Reshaping a minibinder against a DUF1667 domain-containing protein

An arginine sat in a loop of our target, a DUF1667 domain-containing protein, bringing positive charge to a site that also held strands and a partly hydrophobic helix.

The target sequence was: METKKIICIICPQGCEVTVCGDKSSRTVESIKGFGCKRGKTYAENEFFAPVRILTSSVKTINKQVPLVAVRTSKPIPKELLFAGMEEIKRLVVDKVNSGDVIVPNFLGTGADLIASGSVE

The starting minibinder, 74 residues long, was: GNKSFYSYEDLKYAIWNLIDIFKENPKTAYEYAKKIRKELYFIKKENKDFLDEKSLKLIAAFEDLYEKIKKEVQ

Modelled complex:
């Protein structure tokens, strides 16, 4: 049984939602402090399986534009953020357009690593 | 054309993740914060004349957070 205080980011309100539950049985014993249904759902998901969009930059071979911004196409497990940053350090790209998939199925998550900038 | 640096939205996502990571794992947060700071160094060096007021405020907020995380870990 575990209790966490989770700040909702769905809206500017920033509600502090307290979730008490058991991660091994995937049950919620109590949830308090949410201001809306979306905030409740966000806090439940954050309690059991926190996810994040990873944003970073990748080296290019273009010496005039040595880095290009990248991000995951959808949220990935929070515990993979550091591993994701380490993998990005190893990448080098040539030419990319915003939206291009650089690494499909990044870290086996089902999300792609995509360019959020462009380099010619 | 070329547009290589973090957008305002990229930085917002990065800072939001940093705050949540810091609450749970300060050492991991510090590693992530160092990455963000390195990217901001490149932005300031390459594009400092084009940073708008909201971006500069967000960068300042990040720098304050970075120092807090650094102190916590060291």
């Amino acid at each position: 049984m575990e209790t966490k205080k989770i700040i909702c980011i769905i809206c500017p309100q920033g509600c502090e939602v307290t979730v008490c539950g058991d991660k091994s049985s995937r049950t919620v014993e109590s949830i308090k402090g949410f201001g809306c249904k979306r905030g409740k759902t966000y806090a439940e998901n954050e309690f059991f399986a926190p996810v994040r969009i990873l944003t970073s930059s990748v080296k290019t071979i273009n010496k005039q534009v040595p880095l290009v911004a990248v991000r995951t196409s959808k949220p990935i497990p929070k515990e993979l953020l550091f591993a994701g940053m380490e993998e990005i350090k190893r990448l080098v790209v040539d030419k990319v357009n915003s939206g291009d998939v650089i690494v499909p199925n990044f870290l086996g998550t089902g999300a792609d690593l995509i360019a959020s900038g462009s380099v010619e | 054309g070329n547009k290589s640096f973090y957008s305002y939205e990229d930085l917002k996502y990065a800072i939001w993740n940093l705050i949540d990571i810091f609450k749970e794992n300060p050492k991991t947060a510090y590693e992530y914060a160092k990455k963000i700071r390195k990217e901001l160094y490149f932005i300031k060096k390459e594009n400092k004349d084009f940073l708008d007021e909201k971006s500069l405020k967000l960068i300042a907020a990040f720098e304050d957070l970075y120092e807090k995380i650094k102190k916590e870990v060291q």

The binder met this site with its N-terminal loop and two helices. Every structure and binding effect I describe was inferred by computation, not observed. Each candidate made replacements in the baseline, the best binder so far.

We began with Y6G+W16H+E31D+Y32F. On the target, the old tyrosine at 6 touched T55 and S56, and the other three touched I9, F82 and M85, respectively. The way I saw it, this was a predicted loss for binding. No reliable pose emerged, and no single replacement could be blamed.

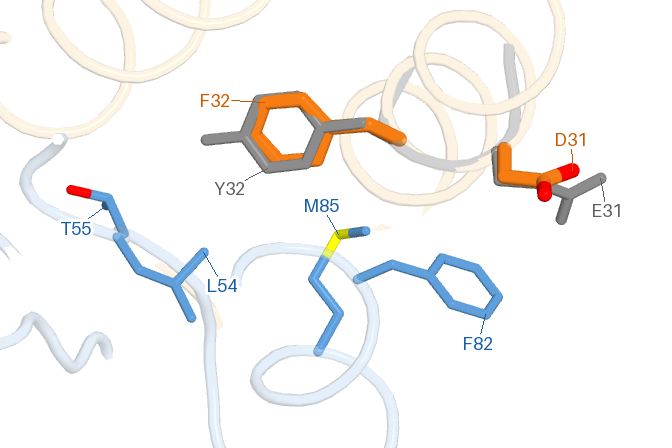
Y32F+E31D overlaid on the earlier pose near target F82 and M85, with old side chains gray, new ones orange and target residues blue. Here and below, any dashes link polar atoms that lie close in one sampled model; the text follows the consensus of the predictions, so the two can differ.

Next came K3Y+S4G+Y6E+E24Q. Binder K3 and S4 paired backbones with target S118 and A69, binder Y6 lay on target T55 and S56, and binder E24 formed salt bridges with target K4 and K78. One would have expected weaker binding than the baseline's. The placement became uncertain, perhaps because the loop was disturbed.

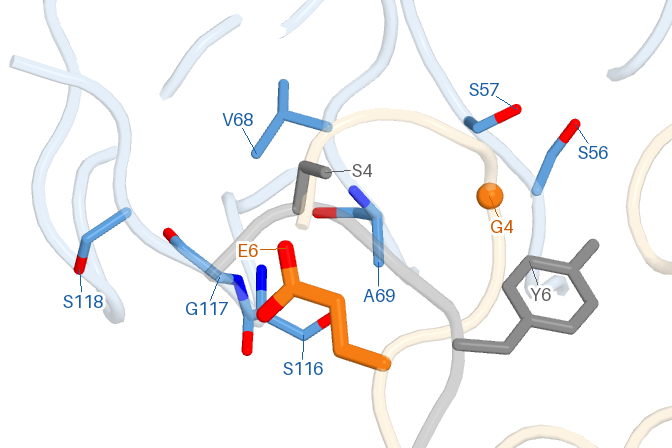
S4G+Y6E overlaid on the earlier pose near target S56, A69 and S118.

K3N+S4K changed just the two residues paired with target S118 and A69. This variant was a weaker predicted binder than the baseline. It found no convincing pose; a long lysine may have fitted poorly where serine had nestled against target V68.

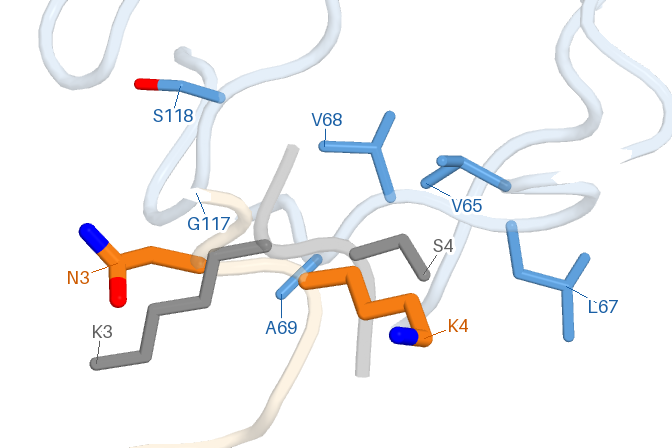
K3N+S4K beside target V68, A69 and S118.

W16R replaced a first-helix tryptophan that rested on target I9. The computed outcome, against the baseline, was a large gain, and W16R was carried forward. The arginine lay against target R52 despite their like charges, as flat guanidinium groups can. Binder N17 gained contact with target L54 and a hydrogen bond to the target T55 backbone, while binder I21 reached target M85. I inferred that the helix had seated better.

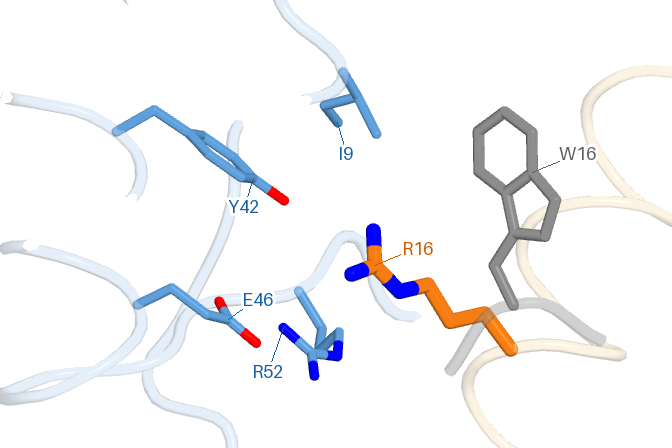
W16R among target I9, Y42, E46 and R52.

Y6E+Y13W+T28R+K35R altered residues touching, in order, target T55, I53, F82 and S57, among others. I read the prediction as a large loss. The complex could not be modelled reliably; removing the loop's aromatic ring was one possible cause.

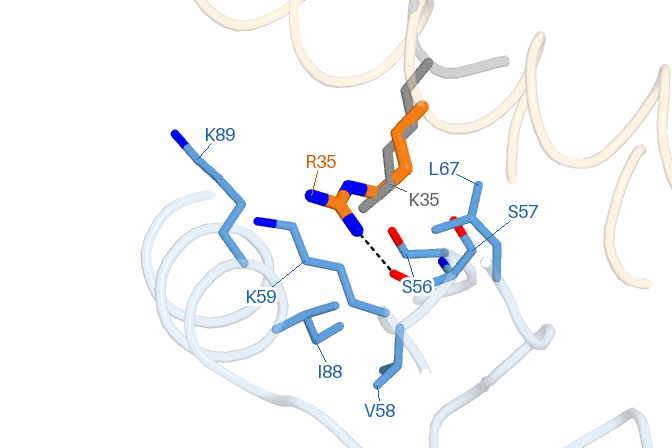
K35R near target S56, S57 and L67.

E39W replaced a second-helix glutamate hydrogen-bonded to target S57. One would have expected this candidate to bind more weakly than the baseline. Tryptophan spread over target S57, L67, V68 and A69, but binder Y6 and N17 lost their hold on target T55. Its bulk probably shifted the binder off more useful contacts.

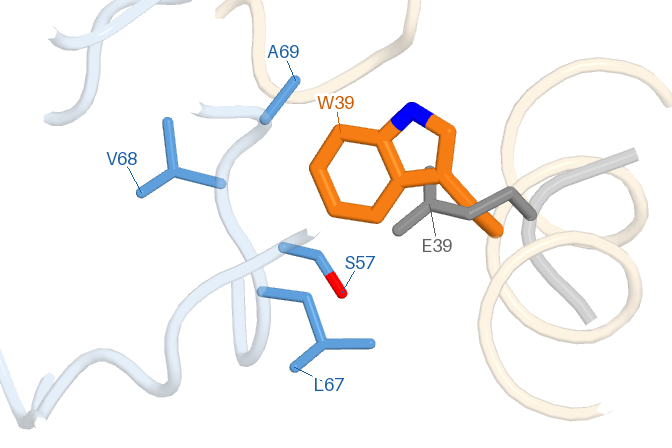
E39W beside target S57, L67, V68 and A69.

In D10N+R16P+I21R+K35D, the outgoing residues touched target T55, R52, M85 and S57, respectively. The variant was modelled as a far weaker binder than the baseline, with no trustworthy pose. Proline within a helix and charge against methionine were both plausible culprits.

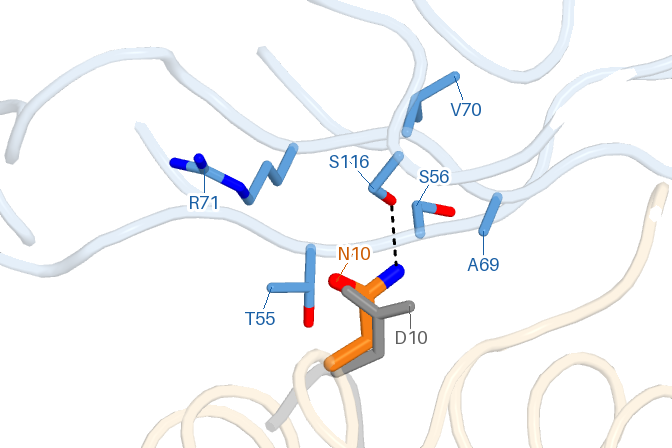
D10N near target T55, R71 and S116.

E24D shortened a first-helix glutamate that only grazed target K78. Relative to the baseline, the predicted outcome was a loss. Aspartate made no lasting contact, although binder D10 gained a salt bridge to target R71. These changes did not readily explain the result.

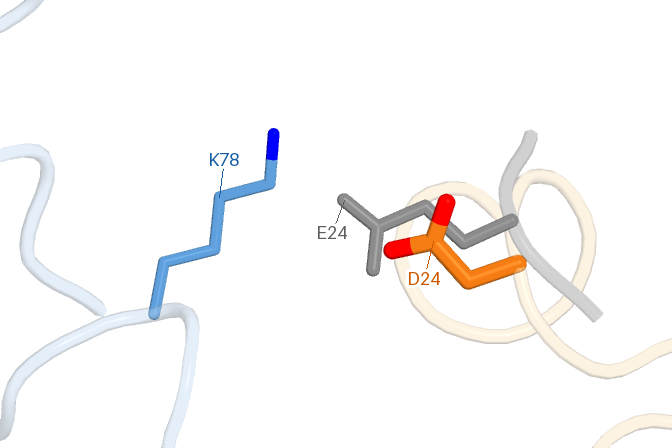
E24D and target K78.

N2V+Y6T changed the loop, where binder N2 touched target V65 and hydrogen-bonded to the target E120 backbone, and binder Y6 covered target T55, S56 and A69. To my eye, the prediction was a heavy loss. No dependable pose remained. Valine's side chain cannot hydrogen-bond and threonine covers less surface, so either might have loosened the loop.

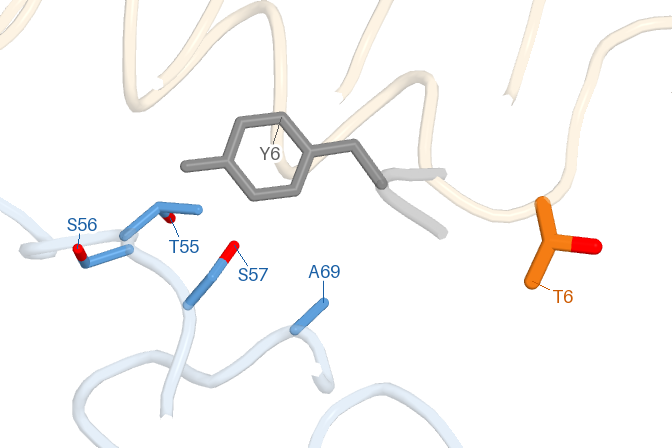
Y6T overlaid on the earlier pose near target T55, S56 and A69.

Then came S4G+Y6K+T28V+E39Q, at residues whose partners included target V68, T55, F82 and S57, respectively. Binding was expected to be weaker than the baseline's. Valine stayed on target F82, but the other three only brushed the target, and binder K3 and D10 lost hydrogen bonds. The loop seemed to have slipped, possibly for want of its tyrosine.

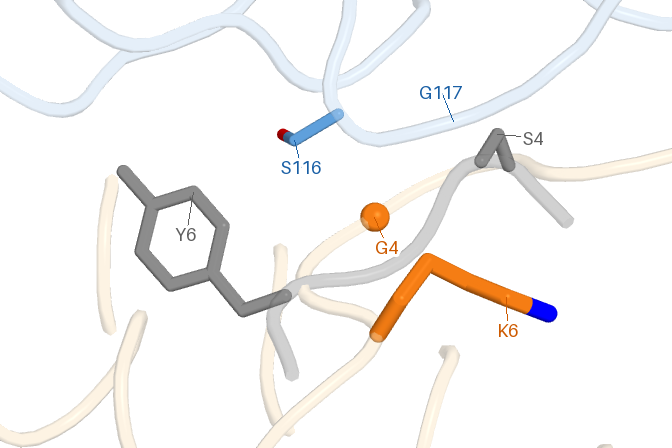
S4G+Y6K near target S116 and G117, with the old binder overlaid on the new pose.

K3Y, alone this time, replaced the loop lysine whose backbone paired with target S118. This candidate was a far weaker predicted binder than the baseline. It could not be placed with confidence, and the old contact offered no explanation, since tyrosine can make the same backbone bond.

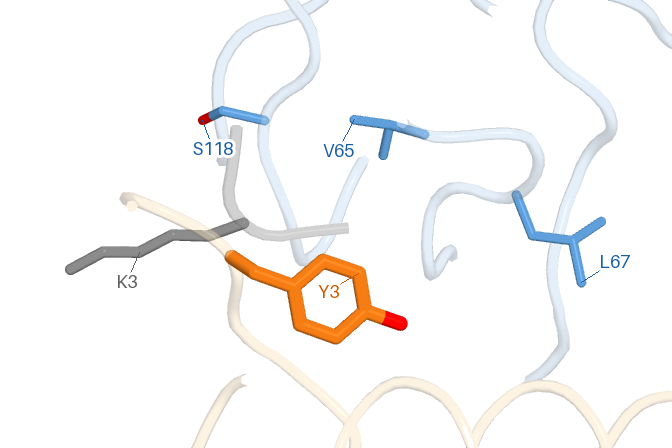
K3Y near target V65, L67 and S118.

D10Q+R16D changed two first-helix residues, one touching target T55 and S116, the other target R52. The computed result against the baseline was a large loss. The pose was unresolved. An aspartate at 16 might have been repelled by target E46, though the two replacements were not separated.

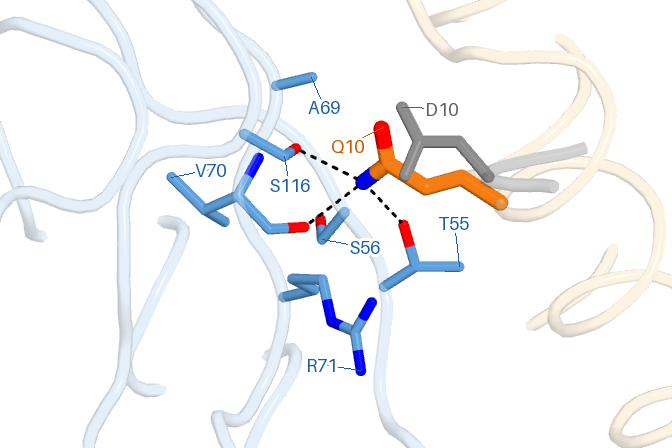
D10Q near target T55, R71 and S116.

In S4G+Y32E, the old serine touched target L67, V68 and A69, while the second-helix tyrosine hydrogen-bonded to the target T55 backbone and leaned on target M85. As I saw it, this was a predicted gain, and it became the baseline. Glycine made backbone bonds to target A69 and S118; glutamate hydrogen-bonded to target S56 and still touched M85. A more pliable loop or the new polar contact may have helped. S4G had appeared in two losing candidates, but both also removed binder Y6.

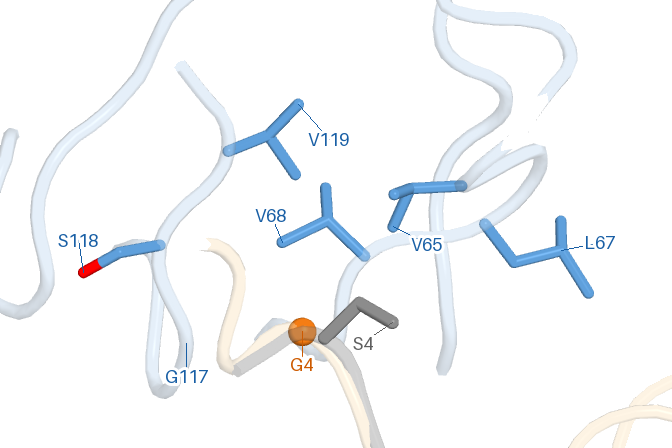
S4G among target L67, V68 and S118.

N17H replaced a first-helix asparagine that hydrogen-bonded to the backbone of target I53 and T55 and touched target L54 and M85. One would have expected far weaker binding than the baseline's. No credible pose survived. Presumably the larger ring could not reproduce the amide's two bonds in that space.

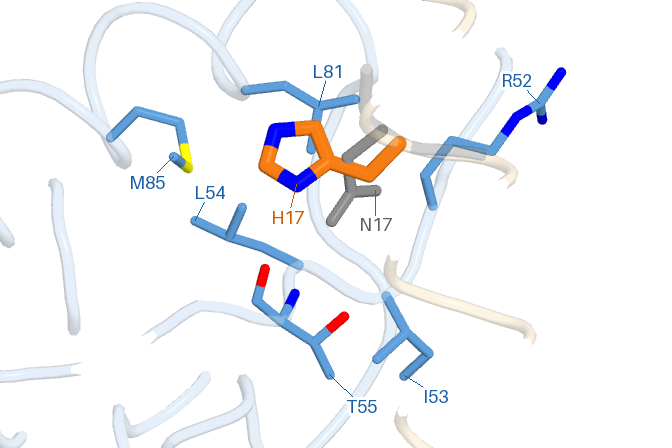
N17H among target I53, L54, T55 and M85.

K3Y+F5Y+Y13F+E39Q followed. The old residues, in order, paired with target S118, skimmed target A69, lay on target I53 and R71, and touched target L67. The variant was a stronger predicted binder than the baseline, and took its place. Binder Y3 kept the backbone bond and added packing against target G117 and S118. Binder F13 retained its partners, while binder Y5 and Q39 made only glancing contact. The added packing may have helped, but K3Y alone had fared badly, so any benefit apparently depended on context, perhaps the neighbouring glycine.

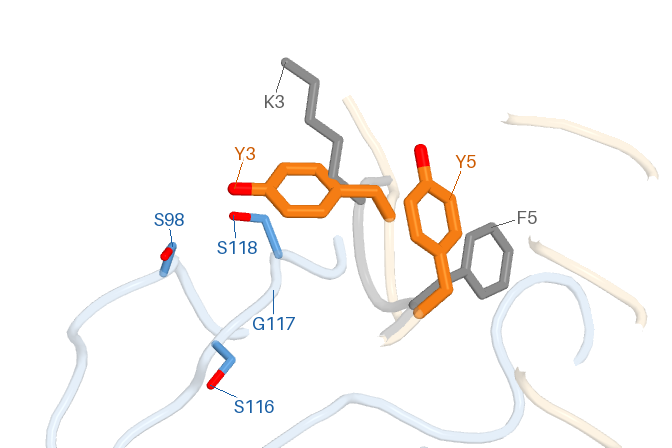
K3Y+F5Y near target S98, S116, G117 and S118.

I21V trimmed a first-helix isoleucine resting on target L81 and M85. Compared with the baseline, the predicted outcome was a wash, so isoleucine stayed. Valine kept both contacts, suggesting the extra carbon mattered little, although binder D10 lost its salt bridge to target R71.

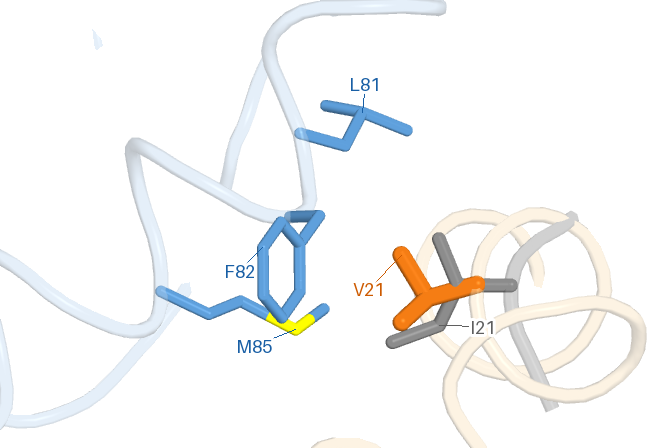
I21V beside target L81, F82 and M85.

In G4Y+D10N+D20V+Q39W, the glycine had paired with target A69, the aspartates had formed salt bridges with target R71, R52 and K78, and the glutamine had skimmed the target's strands. I took the prediction as a large loss. No reliable pose emerged; lost charge pairing and added bulk were both reasonable suspects.

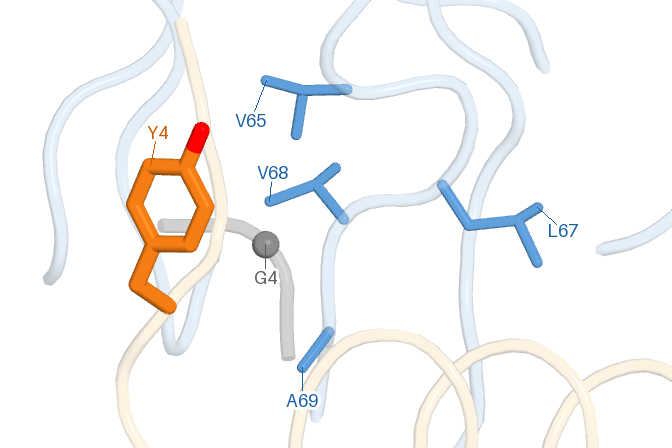
G4Y overlaid on the earlier pose near target V65, L67, V68 and A69.

The best design therefore carried K3Y+S4G+F5Y+Y13F+W16R+Y32E+E39Q. Its interface was confidently modelled, and it was predicted to bind far better than the start.

Its sequence was: GNYGYYSYEDLKFAIRNLIDIFKENPKTAYEEAKKIRKQLYFIKKENKDFLDEKSLKLIAAFEDLYEKIKKEVQ

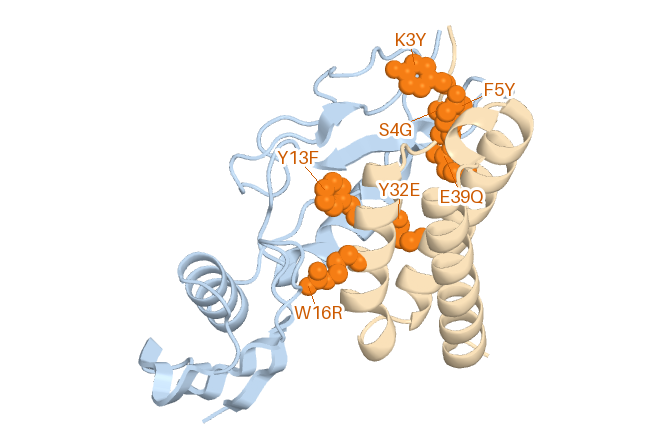
The final complex, with the target pale blue, the binder pale orange and side chains that differ from the start as orange spheres.

So what did this target want? Along the binder's first helix, the predictions favored arginine at 16, the only gain isolated to one replacement, which ended up against target R52 and salt-bridged to target E46. They favored asparagine at 17 for the backbone of target I53 and T55. The best design also kept aspartates at 10 and 20 facing positive charges, an aromatic ring at 13 on target I53, and a branched hydrophobic residue at 21 on target L81 and M85.

In the binder's loop, the predictions favored backbone pairing with target A69 and S118, asparagine at 2 and tyrosine at 6, with glycine at 4 and tyrosine at 3 succeeding only in combinations. On the second helix, they favored hydrogen-bonding partners for target S56 and S57, supplied by glutamate at 32 and lysine at 35.

They argued against histidine at binder position 17, tryptophan at 39 and a shortened acid at 24. Every candidate that replaced binder Y6 or D10 also lost ground, though always alongside other replacements.